# Substitutions in a nanobody designed against UPF0235 protein CMH53_03495

The target was UPF0235 protein CMH53_03495 from a Myxococcales bacterium.

Target sequence (possibly one domain of the protein): MDLNDQWACVRPSAEGVVVSIRLQPNARRSGVKGFWQQSIRIAVGAPPIEGRANTALLSWLSTQLDVPKNEIRWVRGQHSRDKRLWLPISQRVFIERIRSLLGS

Starting nanobody (numbered sequentially, like the target, rather than by an antibody scheme): DVQLVESGGGVVQPGGSLRLSCVASGYTSFLIEMGWYRQAPGKEREKVAHIITASRINYADSAKGRFTISRDESKNTVYLQMNSLRPEDTAAYYCRALDAETDRYYWGQGTLVTVSS

A model of the two together, with the target as the first chain:
């Protein structure tokens, strides 16, 4: 049993982390909404129009995690609510910042 | 599985240039990291360079100033432009890639570079 199953949504890779995200568009406020099936649920205010919710997600992550938007990479899921991204930050920093945002 | 095929190796005189290419194939949405390693006869394999993004590149000291790594993410292709080649650059050059889906590194079979006077 992995005692860290809650944070299975984030793993170290290639001088950064790979993160599994369940995107929730059309939210009144952007924020972290909890966990879902080994993904972190993130809400964005943008409508579920293809491309706009994705852009809002990247912009929000860039701002909240203090990483350049152009250094975030799609691993997969551009056409799905189930997203996987690579970000140039450590796992520890990612977890710390997401914890501070839970319940926002 | 990801397959990596290197090309562009050959025989060149000291001071010459070569451009290596490595094309990835297989079912993957993105290779997070691609890089070049080399192994001279009787020596251990060593890193030459790797690239994650255009702003996240790493070179071994022996390559700095002479070699340039780049990638075309849309084609899952990585390049190594090698200038000012020296006899000590003679080696088999191997491509390596990290597949985010499998969390595994994959290697090519290599391409030979010979720098001889």
């Amino acid at each position: 049993m992995d005692l860290n199953d809650q944070w299975a949504c984030v793993r170290p890779s290639a001088e950064g982390v790979v993160v599994s995200i369940r995107l929730q568009p059309n939210a009144r406020r952007s924020g972290v909404k909890g966990f879902w099936q080994q993904s972190i649920r993130i809400a964005v205010g943008a409508p579920p129009i293809e491309g706009r919710a994705n852009t809002a997600l990247l912009s929000w992550l860039s701002t909240q995690l203090d990483v350049p938007k152009n250094e975030i990479r799609w691993v997969r899921g551009q056409h799905s609510r189930d997203k996987r991204l690579w970000l140039p930050i450590s796992q520890r920093v990612f977890i710390e910042r997401i914890r501070s945002l839970l319940g926002s | 599985d990801v397959q990596l095929v290197e090309s562009g190796g050959g025989v060149v005189q000291p001071g010459g240039s070569l451009r290596l290419s490595c094309v990835a194939s297989g079912y993957t949405s993105f290779l997070i990291e691609m890089g070049w390693y080399r192994q001279a006869p009787g020596k251990e394999r060593e890193k030459v360079a790797h690239i994650i993004t255009a702003s996240r590149i790493n070179y071994a000291d022996s390559a700095k100033g002479r070699f340039t790594i780049s990638r075309d993410e849309s084609k899952n292709t990585v390049y190594l432009q090698m200038n000012s080649l020296r006899p000590e650059d003679t080696a088999a050059y191997y491509c390596r890639a990290l597949d985010a889906e499998t969390d595994r590194y994959y290697w090519g079979q290599g391409t030979l570079v010979t720098v001889s006077s």

Every structure and outcome below was predicted by computer, and none was measured in an experiment.

## Step 1: I52L

Ile52, in the binder's CDR2, lay against the target's Ala14, Glu15 and Trp86. Replacing it with leucine left predicted binding about the same, and the starting design remained the running best.

Leu52 still met Glu15 and Trp86, although both it and the binder's Ile32 lost contact with Ala14. The site appeared to tolerate a differently branched side chain of the same size.

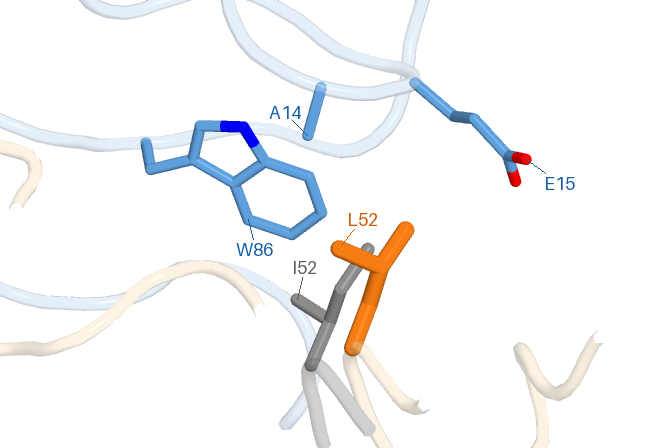
I52L beside target Ala14, Glu15 and Trp86, with the old side chain in gray, the new one in orange and target residues in blue. Only one of the repeated predictions is pictured each time, with dashes for its possible hydrogen bonds; a bond that most other predictions lack is treated as absent in the text.

## Step 2: S29R

Ser29 in CDR1, which only grazed the target's Val75, was changed to arginine. The substitution was predicted to weaken binding and was not kept.

Arg29 found no stable partner. The binder's Phe30 also lost its contact with target Arg73, and Ile32 its contact with Ala14. A long, positive side chain may have unsettled CDR1 beside this arginine-rich part of the target.

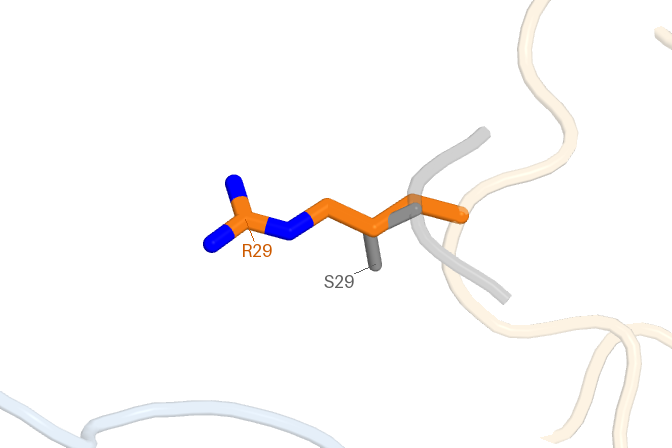
S29R, with the old binder laid onto the new pose and no target residue near enough to be drawn.

## Step 3: I52S

This step put a small, polar serine in place of Ile52, the CDR2 residue touching target Ala14, Glu15 and Trp86. Predicted binding was essentially unchanged, so isoleucine stayed.

Ser52 formed a hydrogen bond to Glu15. The binder's Phe30 and Thr53 took up contact with Trp86, and Thr53 bonded to target Arg73. In exchange, the hydrogen bonds from binder His50 to Glu15 and from Ser55 to Glu71 disappeared, as did the contact between Ile32 and Ala14. Gains and losses seemed to cancel, suggesting that position 52 did not have to be hydrophobic.

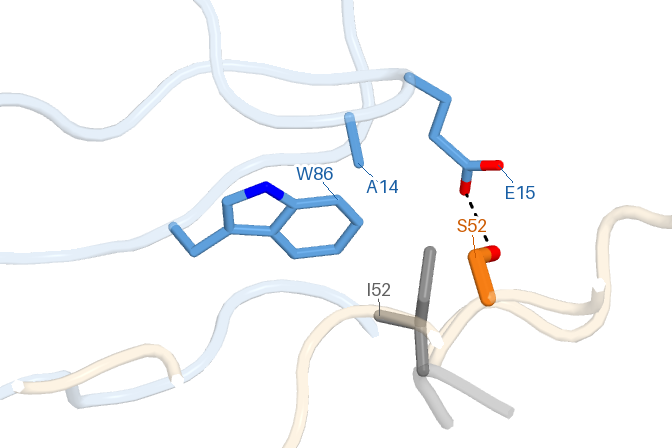
I52S with target Ala14, Glu15 and Trp86.

## Step 4: E101D

Glu101 in CDR3 rested against the target's Arg76 and formed salt bridges with Arg76 and Arg84. Shortening it to aspartate was predicted to strengthen binding, and this design became the running best.

Asp101 kept the salt bridges, added contact with target Val75 and made a backbone hydrogen bond to Arg84. Elsewhere, the binder's Ile32 reached target Arg73, and Thr53 gained a hydrogen bond to Glu71. The shorter side chain probably let the loop sit closer while presenting the same negative charge.

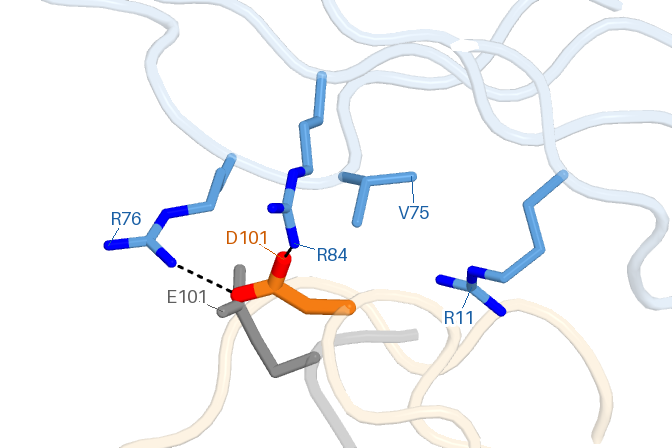
E101D among target Arg11, Val75, Arg76 and Arg84.

## Step 5: D101N

Asparagine replaced the binder's Asp101, which contacted target Val75 and paired with Arg76 and Arg84. The model predicted weaker binding, and aspartate was retained.

Asn101 still touched Val75 and hydrogen-bonded to Arg84, but the salt bridges and the contact with Arg76 were gone. Because the two side chains have nearly the same shape, the comparison pointed to negative charge as an important part of this position's contribution.

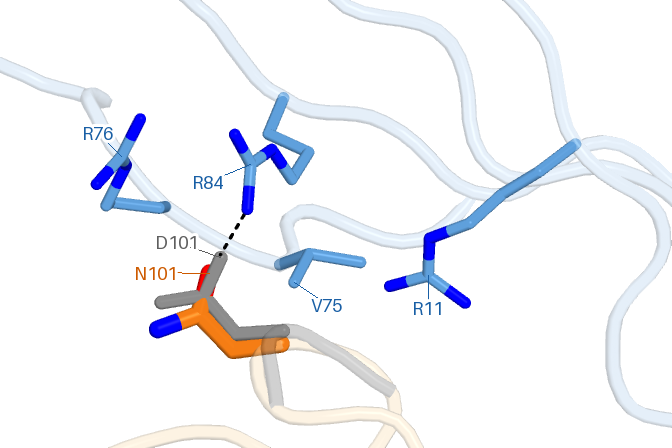
D101N with target Arg11, Val75, Arg76 and Arg84.

## Step 6: T53Y

Thr53 in CDR2 sat against Glu71, a helical residue of the target, and hydrogen-bonded to it. With tyrosine in its place, binding was predicted to weaken sharply, and the substitution was discarded.

Tyr53 turned instead to target Arg73, with which it made contact and a hydrogen bond, and also bonded to the backbone of Asn70. The binder's Phe30 gained contact with Val75. However, Ser55 lost its bond to Glu71, Ala100 its backbone bond to Arg11, and Ile32 its contact with Arg73. The large ring may have shifted the binder enough to disturb interactions in all three CDRs.

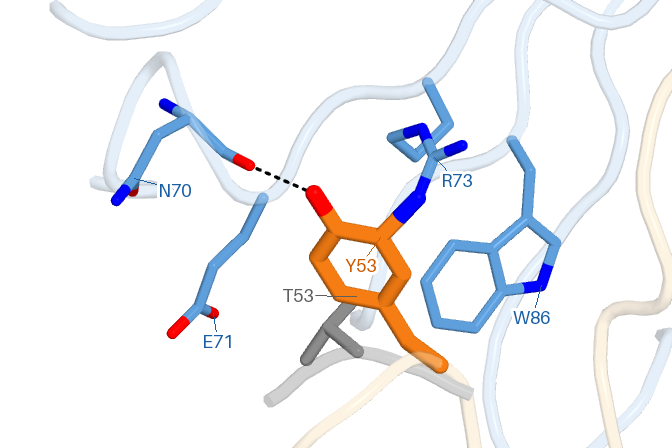
T53Y near target Asn70, Glu71, Arg73 and Trp86.

## Step 7: I52F

The binder's Ile52, nestled against target Ala14, Glu15 and Trp86, was exchanged for phenylalanine. This was predicted to weaken binding greatly, and the running best stood.

The model could not place this variant on the target reliably, so there were no new contacts to interpret. Since leucine and serine had been tolerated, a plausible inference was that the site lacked room for a rigid aromatic ring.

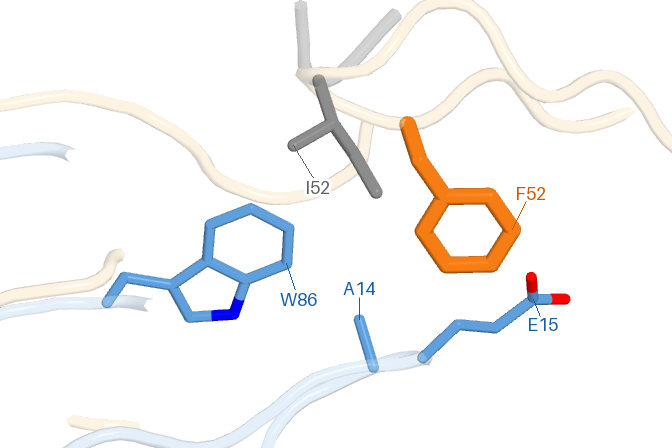
I52F shown with target Ala14, Glu15 and Trp86.

## Step 8: I32G

Ile32 in CDR1 contacted the target's Ala14, Arg73 and Trp86. Removing its side chain by substitution with glycine made no appreciable difference to predicted binding, and the change was not adopted.

Gly32 retained only a faint contact with Ala14, while the binder's Phe30 gained contacts with target Val75 and Trp86. The nearby ring may have compensated for the missing isoleucine.

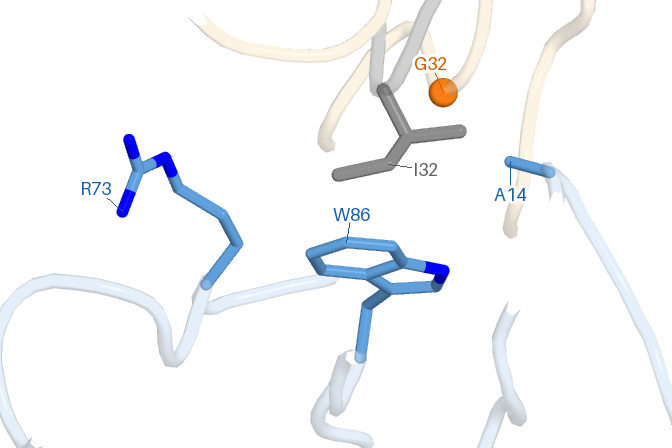
I32G with target Ala14, Arg73 and Trp86.

## Step 9: S55G

Glycine was next placed at Ser55, a CDR2 residue that hydrogen-bonded to the target's Glu71. Binding was predicted to weaken, so serine stayed.

Gly55 had no lasting contact with the target. The binder's Ile32 and Ile52 lost Ala14, and Ile32 also lost Arg73, while Phe30 gained Trp74 and Val75 and Thr53 bonded to Arg73. Loss of the hydroxyl probably loosened the hold on Glu71, and glycine's flexibility may have added to the cost.

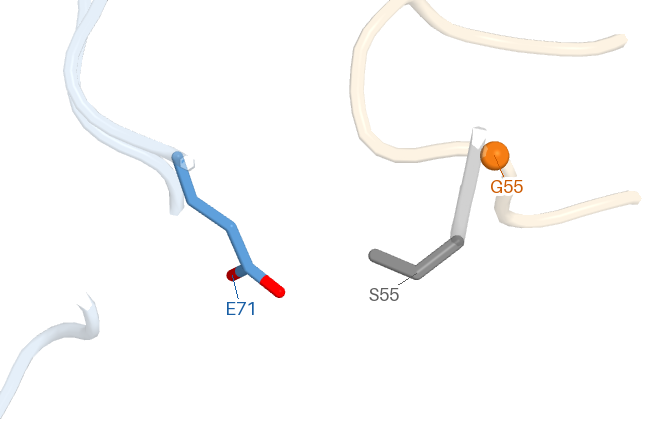
S55G beside target Glu71.

## Step 10: A100N

Ala100 in CDR3 touched the target's Val75 and made a backbone hydrogen bond to Arg11. Its replacement with asparagine was predicted to weaken binding severely and was rejected.

No dependable bound arrangement emerged, so contacts could not explain the result. One possibility was that a larger, polar side chain fitted poorly where the loop's backbone approached the target closely.

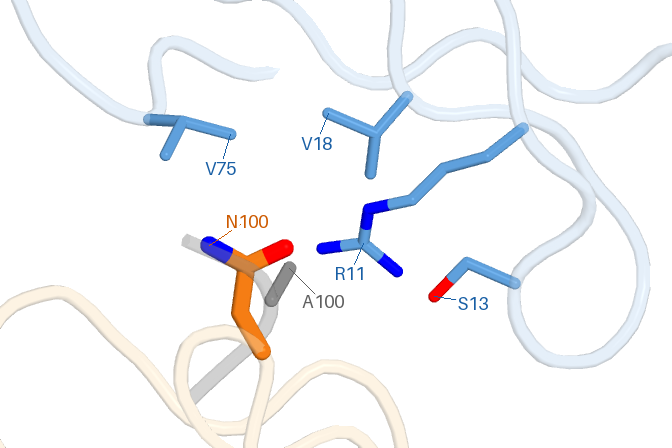
A100N with target Arg11, Ser13, Val18 and Val75.

## Step 11: D101I

This step introduced isoleucine at the binder's Asp101, which touched target Val75 and formed salt bridges with Arg76 and Arg84. Much weaker binding was predicted, and Asp101 was kept.

Ile101 only brushed Arg11, Val75 and Arg84, and the binder's Thr53 lost its hydrogen bond to Glu71. Asparagine had given up the charge but could still hydrogen-bond through its side chain. Isoleucine offered neither, which probably explained the larger penalty.

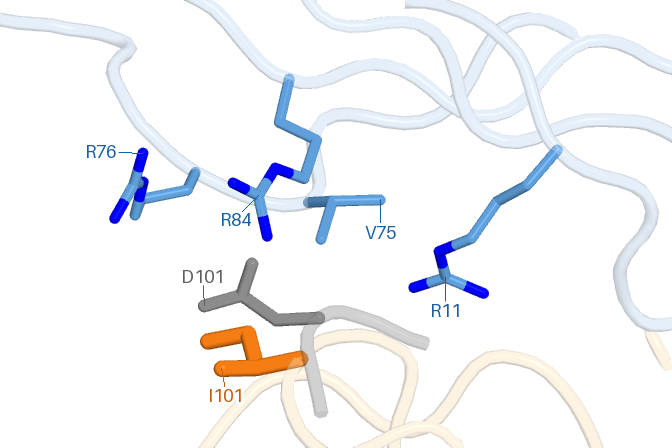
D101I among target Arg11, Val75, Arg76 and Arg84.

## Step 12: D103G

Asp103 in CDR3 lay against the target's Arg11 and formed a salt bridge with it. Changing it to glycine was predicted to weaken binding, and the running best was unchanged.

Gly103 made only marginal contact with Arg11, and the bond from binder Thr53 to target Glu71 was again lost. The missing charge pair was the likeliest cause, although a more flexible CDR3 could have contributed.

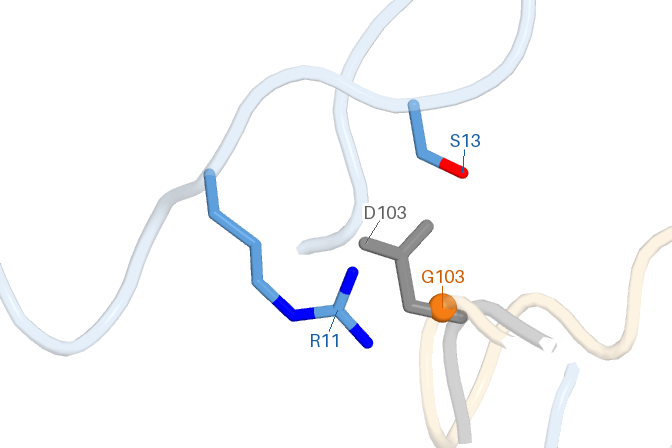
D103G near target Arg11 and Ser13.

## Step 13: F30Y

Phe30 in CDR1 rested on the target's Arg73, and its backbone hydrogen-bonded to the backbone of Val75. Substitution with tyrosine was predicted to strengthen binding. It was carried forward with E101D as the running best.

Tyr30 preserved these interactions and added close contact with Val75, while the binder's Asp101 gained packing against target Arg84. No hydrogen bond was seen for the added hydroxyl, so the benefit may have come from a better seating of the ring along this target strand.

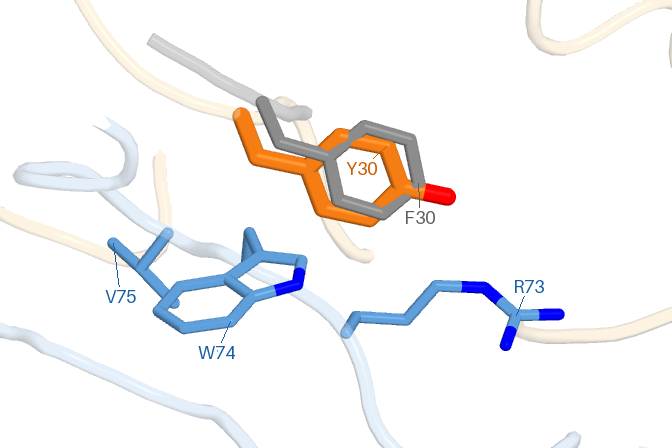
F30Y alongside target Arg73, Trp74 and Val75.

## Step 14: A100Q

Glutamine replaced the binder's Ala100, which lay against target Val75 with its backbone bonded to Arg11. The prediction was a large weakening of binding, and alanine remained.

Gln100 kept those interactions and added a hydrogen bond to target Ser13. Yet the binder's Asp101 lost a backbone bond to Arg11, Thr53 lost its bond to Glu71, and Ile32 traded Ala14 for Val75. Taken with the asparagine result, this suggested that a larger polar side chain here strained the overall fit, even when it found a partner of its own.

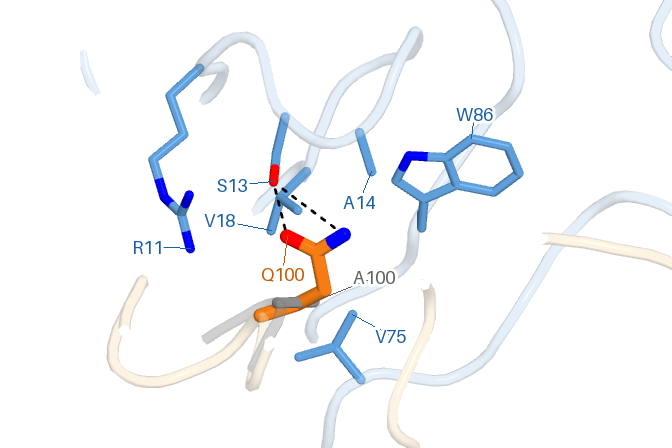
A100Q with target Arg11, Ser13, Ala14, Val18, Val75 and Trp86.

## Step 15: R56Q

Arg56 in CDR2 formed a salt bridge with the target's Glu71 and leaned on Pro88. A neutral glutamine at this position was predicted to weaken binding markedly and was not retained.

Gln56 made only glancing contacts with target Glu15, Trp86 and Pro88, and the binder's Thr53 no longer bonded to Glu71. Arginine's charge and reach probably anchored CDR2 on that glutamate.

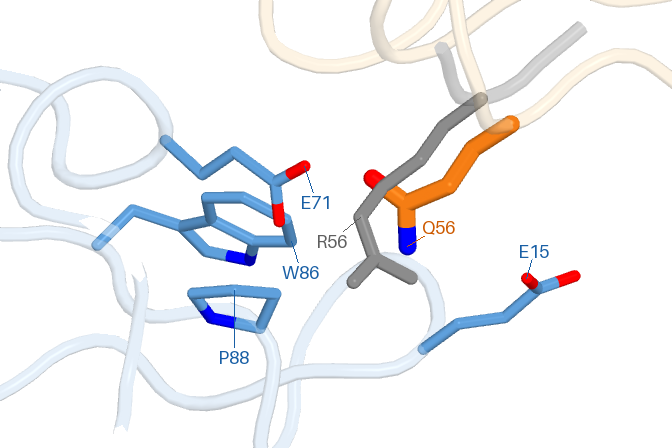
R56Q near target Glu15, Glu71, Trp86 and Pro88.

## Step 16: Y30H

The binder's Tyr30, which contacted target Arg73 and Val75 and shared a backbone hydrogen bond with Val75, was changed to histidine. Binding was predicted to weaken greatly, so tyrosine was kept.

His30 still touched Val75 but lost the backbone bond and the contact with Arg73. The binder's Ile32 gained contact with Val75, and Thr53 lost its bond to Glu71. The smaller, more polar ring seemed unable to lie against the arginine as phenylalanine and tyrosine had.

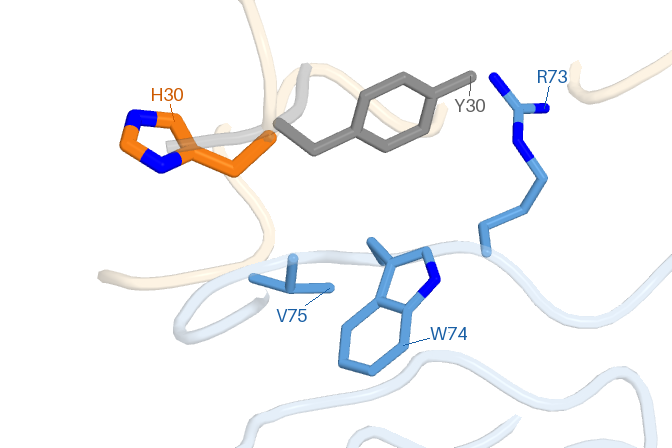
Y30H alongside target Arg73, Trp74 and Val75.

## The overall best design

The best design carried E101D and F30Y. It was predicted to bind much more strongly than the starting nanobody, and its modelled interface was of moderate confidence.

Final sequence: DVQLVESGGGVVQPGGSLRLSCVASGYTSYLIEMGWYRQAPGKEREKVAHIITASRINYADSAKGRFTISRDESKNTVYLQMNSLRPEDTAAYYCRALDADTDRYYWGQGTLVTVSS

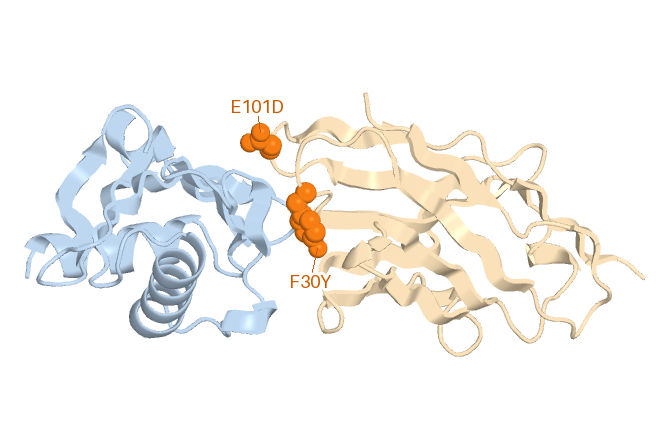
The whole final complex, with the target in pale blue, the binder in pale orange and the substituted side chains of Tyr30 and Asp101 as orange spheres.

## What the predictions favored against this target

The predictions favored acidic CDR3 residues facing the target's strand arginines. Binder position 101, opposite Arg76 and Arg84, did best with aspartate, which outperformed glutamate, asparagine and especially isoleucine. Asp103 supplied the matching charge for target Arg11. Position 100 favored a small alanine, lying against Val75 with its backbone bonded to Arg11.

In CDR1, position 30 favored a large aromatic ring against target Arg73 and Val75, with tyrosine ahead of phenylalanine. In CDR2, the target's Glu71 was best served by a positive Arg56 and the small hydroxyl side chains of Thr53 and Ser55. Binder positions 32 and 52, near target Ala14 and Trp86, were more forgiving: the first tolerated glycine and the second leucine or serine. The binder's His50, Leu98 and framework Glu73 contacted target Glu15, Ala14 and Arg73, respectively, but were never varied.

The predictions argued against removing the charge at binder positions 56, 101 or 103, and against aromatic bulk at 52 or 53. They also disfavored amide side chains at 100, histidine at 30, glycine at 55 and arginine at 29. A new hydrogen bond did not improve predicted binding when it came at the expense of established contacts elsewhere.